Mutations in a minibinder against a YchJ-like protein

The target was the YchJ-like middle NTF2-like domain-containing protein from Methylovorus sp. MM2.

Target sequence, possibly a single domain: MKKKPQSAQLPCYCESSKPYAACCKPLHEDELTTTAEQLMRSRYSAYVLGLEAYLLRTWHADTRPASLDLTNDAKTTRWIGLKVKCHEVLDSSTAIVEFIASYKLNGKAHKLHEISRFIKQNEQWLYIDGEIAD

Starting minibinder sequence: QKKMTVEEVGREARRLLRRLYIEYRAQGMTYVEAYTARNGKRYEVLKELARENGLENLPFIEIAVEEQKGSKKFRKEMLKESAREKRRKKQ

Backbone model:
């Protein structure tokens, strides 16, 4: 026999080694993140899953785009890996996360090496922006 | 009409965004404030330039990579601010 619920056993896309259901899924639904690294990982999973609303509501208002074209980007771009290199807490409400995200664009592998800024407001971590390290 | 390549769009976007940054700094914004304000215009500038040049179906990351260059100055400034905060907390 037979079928198992695939989503219950699915490893989280953020490379945390936990199932998605016990890692990023609660954050995508209604739980708040507790660290900038947790937010960064949950946003990476959101890009994999095309969760545009989650990305926009966790984006700082001063830097938030009006919309994203995730459906169009997904036609040619597939995220395939994440490695967090550094999480530096600057103070109680600001942090930097350095990571490498791997993706395929039209079948060819690429890496995005980014240093991203995060801020906590009203007990919620928000993504501000990032710079490509290389 | 001559259309820009993805590399040329990225370079033009970087030029326009640098001009905005300089303007914001001239208005008295700090480095962090001006850079944040510049980045608030980034998506719009890149999307409009892409549209004007027939690149609207190109994944955003391709244009963003060409515009966005790593900035050692920004990271160094953030590290300086972190060190200042640690010193103040010890006093």
């Amino acid at each position: 026999m037979k079928k198992k619920p695939q989503s219950a056993q699915l490893p989280c896309y953020c490379e945390s080694s936990k199932p998605y259901a016990a890692c990023c899924k609660p954050l995508h639904e209604d739980e708040l993140t507790t660290t900038a690294e947790q937010l960064m990982r949950s946003r990476y999973s959101a890009y994999v899953l095309g969760l545009e609303a989650y990305l926009l509501r966790t984006w700082h208002a001063d830097t938030r785009p009006a919309s994203l074209d995730l459906t169009n980007d997904a036609k040619t771009t597939r995220w395939i890996g994440l490695k967090v290199k550094c999480h530096e807490v600057l103070d109680s409400s600001t942090a930097i996360v350095e990571f490498i995200a791997s993706y395929k664009l039209n079948g060819k592998a690429h890496k995005l090496h980014e240093i991203s800024r995060f801020i906590k407001q009203n007990e919620q971590w928000l993504y501000i922006d990032g710079e490509i390290a290389d | 009409q001559k259309k820009m390549t993805v590399e040329e769009v990225g370079r033009e976007a970087r030029r326009l965004l640098r001009r905005l940054y300089i303007e914001y700094r001239a208005q008295g914004m700090t480095y962090v404030e001006a850079y944040t304000a510049r980045n608030g215009k980034r998506y719009e500038v890149l999307k409009e330039l892409a549209r004007e040049n027939g690149l609207e179906n190109l994944p955003f990351i391709e244009i963003a990579v060409e515009e966005q260059k790593g900035s050692k100055k920004f990271r160094k400034e953030m590290l300086k601010e972190s060190a200042r905060e640690k010193r103040r907390k010890k006093q």

All structures and outcomes here were computed predictions, and binding was never measured.

In trial 1, the loop mutation N57D was predicted to be neutral and was not kept. Both asparagine and aspartate only grazed target N72. Binder K72 gained a salt bridge with target D134, without evident benefit.

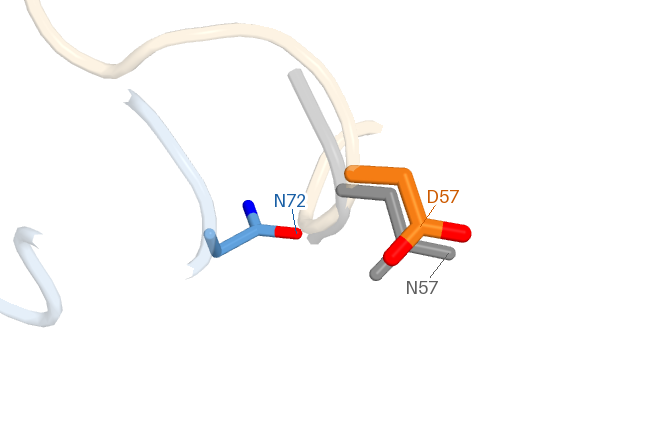
N57D beside target N72, with the old side chain in gray, the new one in orange and the target in blue. Only one of the repeated predictions is pictured each time, with dashes for its possible hydrogen bonds; the discussion ignores those that don't recur across predictions.

Trial 2 placed Q68V in helix 3, and predicted affinity fell. The glutamine had hydrogen-bonded to the backbone of target G130 and rested against target E131 and I132. The variant could not be placed reliably, plausibly because valine is shorter and its side chain cannot form that bond.

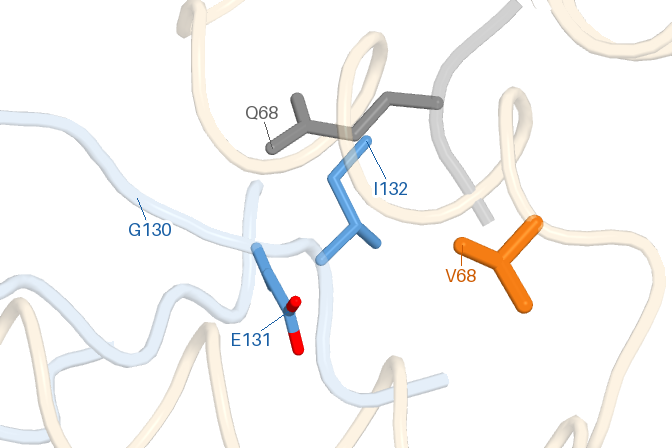
Q68V overlaid on the earlier pose, with target G130, E131 and I132.

Trial 3 paired T36F in helix 2 with the loop mutation E56Q, and the predicted effect was negative. Binder T36 had hydrogen-bonded to target R117, whereas binder E56 only brushed target N72. No dependable pose emerged. Replacing the hydroxyl with a bulky ring was a possible cause, but neither mutation was tested alone.

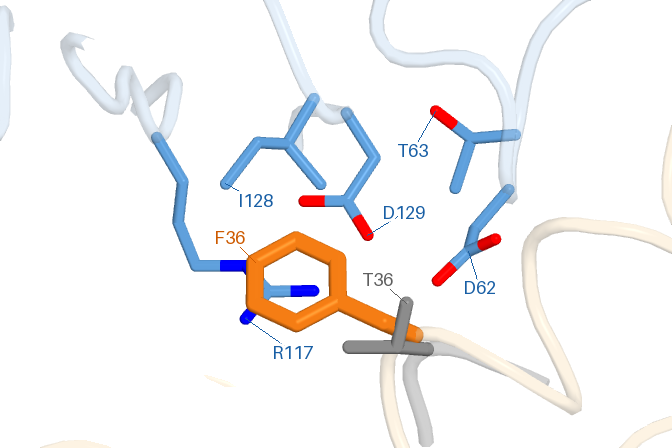
T36F overlaid on the earlier pose, with target D62, T63, R117, I128 and D129.

Trial 4 combined V32D and D44's introduction (E44D) in helix 2 with V65I in helix 3; the variant was superior by the score and became the running best. Binder position 32 stayed marginal to target R117, binder D44 came within reach of target P65 and A66, and binder I65 lightly touched target Y103 and I132, where valine had packed against the latter.

The pose also shifted. Binder Q68 gained a hydrogen bond to the target I132 backbone, and binder K72 and R75 settled against target D134 and E131, respectively. Binder F74, R75 and M78 lost their respective contacts with target R117, E98 and L90. No single mutation could be credited.

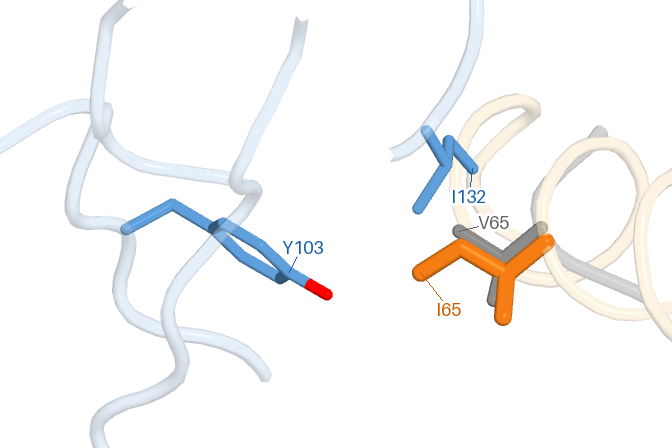
V65I with target Y103 and I132.

In trial 5, N57S in the loop and K72Y in helix 3 were predicted to be strongly deleterious. Binder N57 had scarcely met the target, but binder K72 had lain against target D134 and hydrogen-bonded to its backbone. The variant had no reliable pose; a flexible, positive lysine may suit that acidic residue better than tyrosine does.

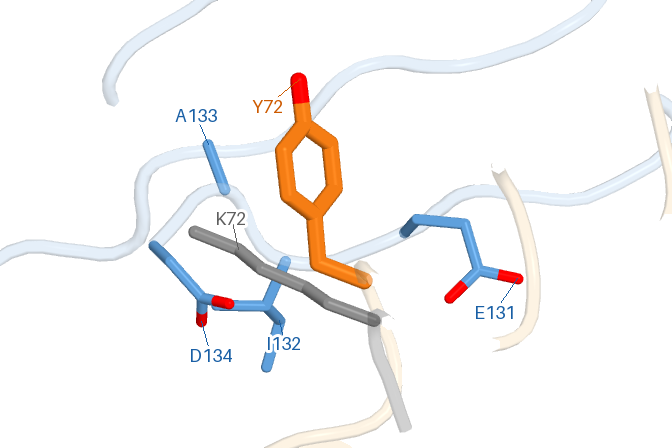
K72Y with target E131, I132, A133 and D134.

Trial 6 introduced G40A in helix 2, and predicted affinity fell sharply. The glycine had skimmed target D62, T63 and R64. The variant's placement was uncertain, but the result suggested that the helix passed this target loop too closely to admit even a methyl group.

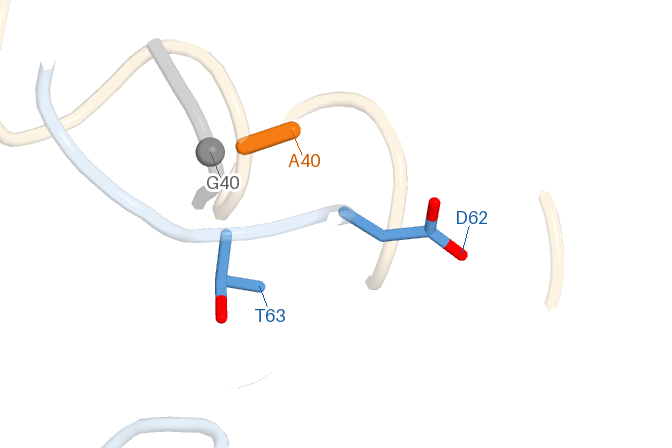
G40A with target D62 and T63.

The loop mutation L58H, in trial 7, had a strongly negative predicted effect. The leucine had made only glancing contact with target N72 and D73, and the histidine variant could not be positioned with confidence. Those contacts did not explain so large a loss.

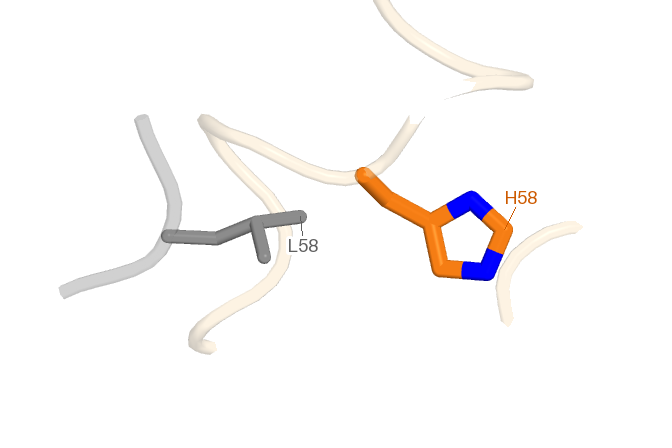
L58H overlaid on the earlier pose, with no target residue near enough to draw.

Trial 8 combined N39Q and K47H in helix 2 with E62D in helix 3 and was far inferior by the score. Binder N39 and K47 had hydrogen-bonded to target D129 and S67, respectively, and binder E62 had leaned on target L105. No trustworthy pose remained. Each mutation altered side-chain reach, so any of them could have disrupted the fit.

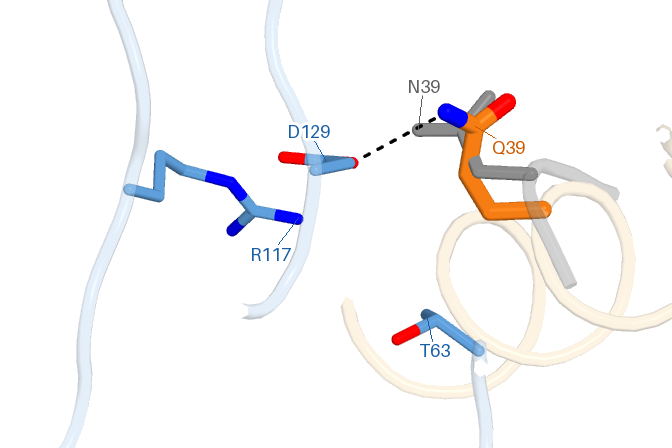
N39Q with target T63, R117 and D129.

Trial 9 made L20A and Q27E in helix 1, and predicted affinity rose, so both entered the running best. Neither position contacted the target consistently, before or after, leaving the gain unexplained.

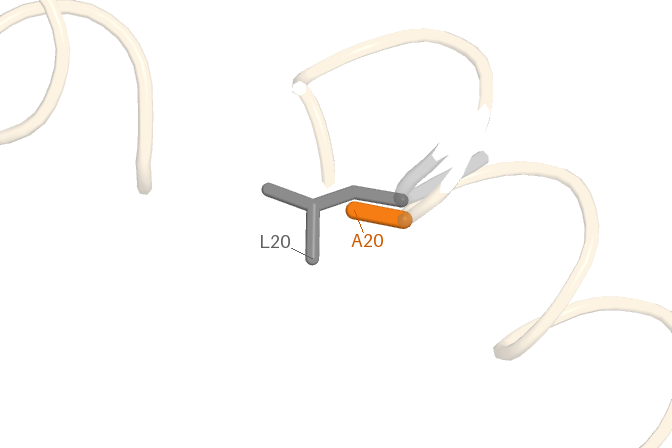
L20A, with no target residue near enough to draw.

In trial 10, L58V in the loop, with E62P and K90A in helix 3, was predicted to be deleterious. Binder position 58 remained peripheral, and position 90 had no steady contact. The proline still met target L105 but lacked the hydrogen bond that binder E62 made to target Y103 in the running best. Nearby packing changed too, as binder I61 exchanged target Y103 and L112 for target Y47.

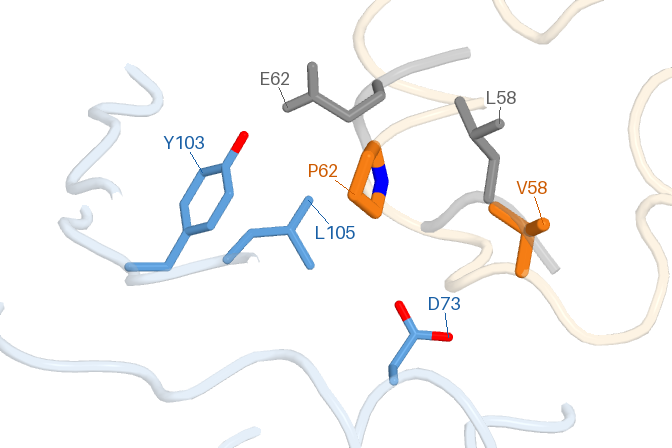
E62P and L58V with target D73, Y103 and L105.

Trial 11 brought together T36Y and Y43F in helix 2 and K72Y in helix 3, and predicted affinity fell steeply. The mutations removed the threonine that bonded to target R117, the hydroxyl of a ring lying against target P65 and L68, and the lysine then salt-bridged to target D134. The pose was unresolved. Both variants containing K72Y fared very poorly, although neither isolated it.

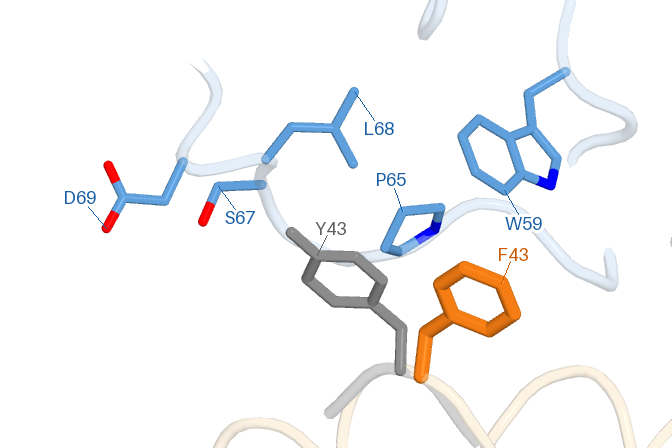
Y43F overlaid on the earlier pose, with target W59, P65, S67, L68 and D69.

For trial 12, which joined A26K in helix 1 to N57D and E62Q, the predicted effect was negative. Binder K26 made no lasting target contact, and binder D57 gained a hydrogen bond from its backbone to target N72. Binder Q62 stayed against target L105 but lost the bond to target Y103.

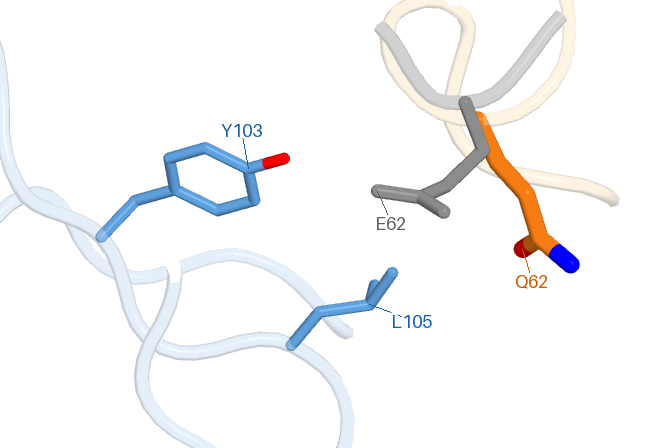
E62Q with target Y103 and L105.

Trial 13 tested E62P alone, which was inferior to the running best by the score. Packing against target L105 again survived without the bond to target Y103. Binder I65 gained contact with target Y103 and L112, but binder I61 lost target L112, and binder Q68 lost its bond to the target I132 backbone. Proline's lack of a polar side chain, or its constraint on the helix, may have been responsible.

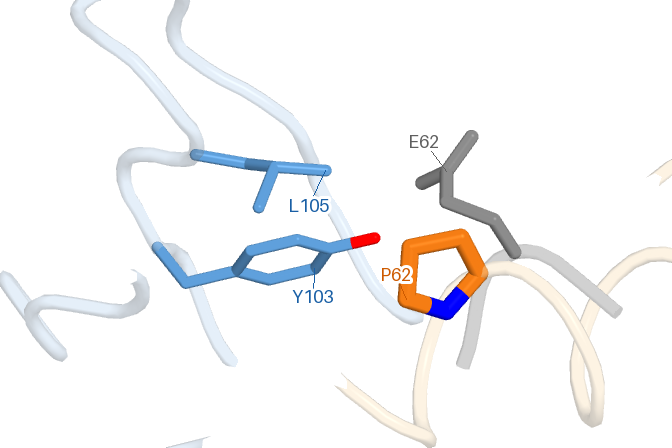
E62P with target Y103 and L105.

E62Q alone, in trial 14, was predicted to be deleterious. Contact with target L105 persisted, and the only interaction lost was the hydrogen bond to target Y103. Because glutamine is close to glutamate in size, this pointed to the charged carboxylate, a stronger acceptor for a tyrosine hydroxyl, as the useful feature.

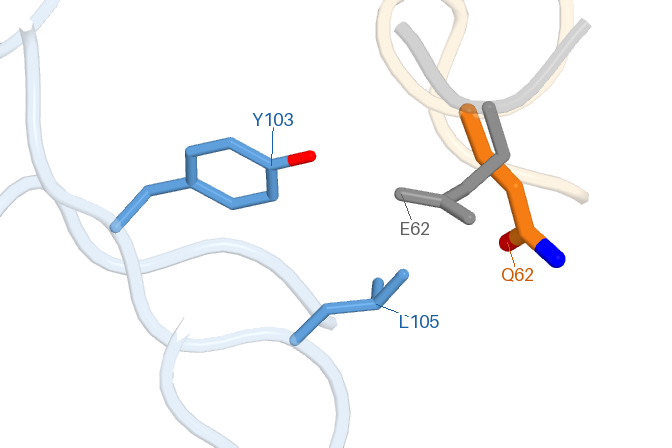
E62Q beside target Y103 and L105.

Trial 15 made I63L in helix 3; the predicted effect was positive, and the mutation was kept. Neither isomer engaged the target steadily. Binder P59 gained packing against target D73, so the benefit may have been indirect.

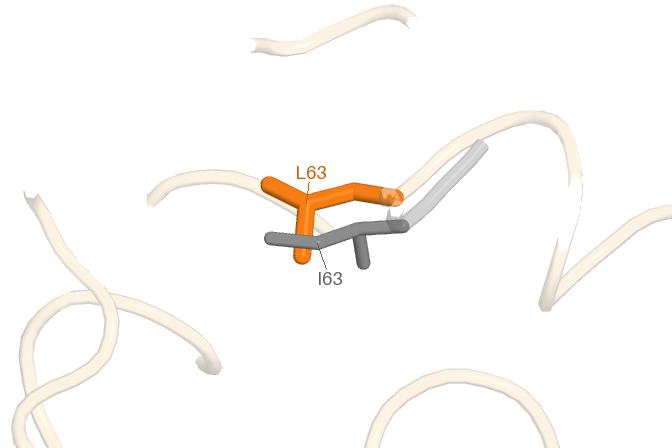
I63L, with no target residue near enough to draw.

In trial 16, A64Y in helix 3 was predicted to be beneficial and joined the running best. Alanine had hardly reached target I132, whereas tyrosine lay against target L112 and I132 and hydrogen-bonded to target E114. The ring probably covered unused hydrophobic surface while its hydroxyl found a polar partner. Among other changes, binder Y43 gained target W59, and binder P59 exchanged target D73 for T76. Binder E62 lost its bond to target Y103, suggesting that this bond was not the whole reason glutamate was preferred.

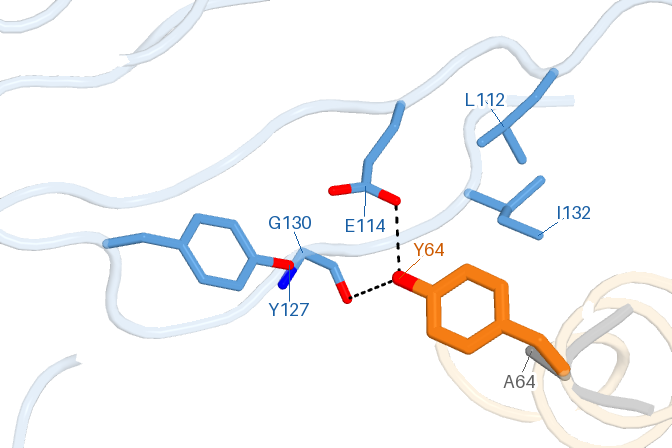
A64Y with target L112, E114, Y127, G130 and I132.

The best design overall carried L20A, Q27E, V32D, E44D, I63L, A64Y and V65I. It was far superior to the start by the score, and its interface was modelled with confidence.

Final sequence: QKKMTVEEVGREARRLLRRAYIEYRAEGMTYDEAYTARNGKRYDVLKELARENGLENLPFIELYIEEQKGSKKFRKEMLKESAREKRRKKQ

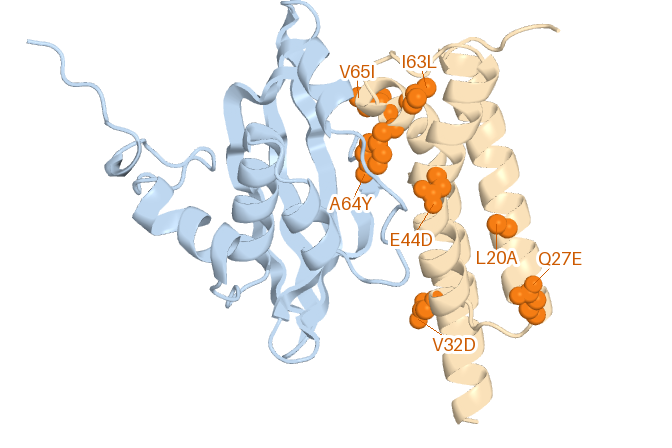
The final complex, with the target in pale blue, the binder in pale orange and side chains that differ from the start as orange spheres.

The predictions favored a binder that covered the target's hydrophobic strand residues W79, Y103, L105, L112 and I132, using nonpolar side chains at binder P59, I61 and I65 and a tyrosine at position 64 that also reached target E114. On helix 2, the aromatic binder Y43 lay against target W59, P65 and L68. Around this packing, they favored short polar side chains at binder T36 and N39 for target R117 and D129, glutamate at binder position 62, glutamine at 68 for the target G130 backbone, and positive charges at binder K72 and R75 for target D134 and E131. They disfavored alanine in place of binder G40, histidine at 58, proline or glutamine at 62, and valine at 68. Aromatic residues at binder positions 36 and 72 also appeared unfavorable, although only in combination with other mutations.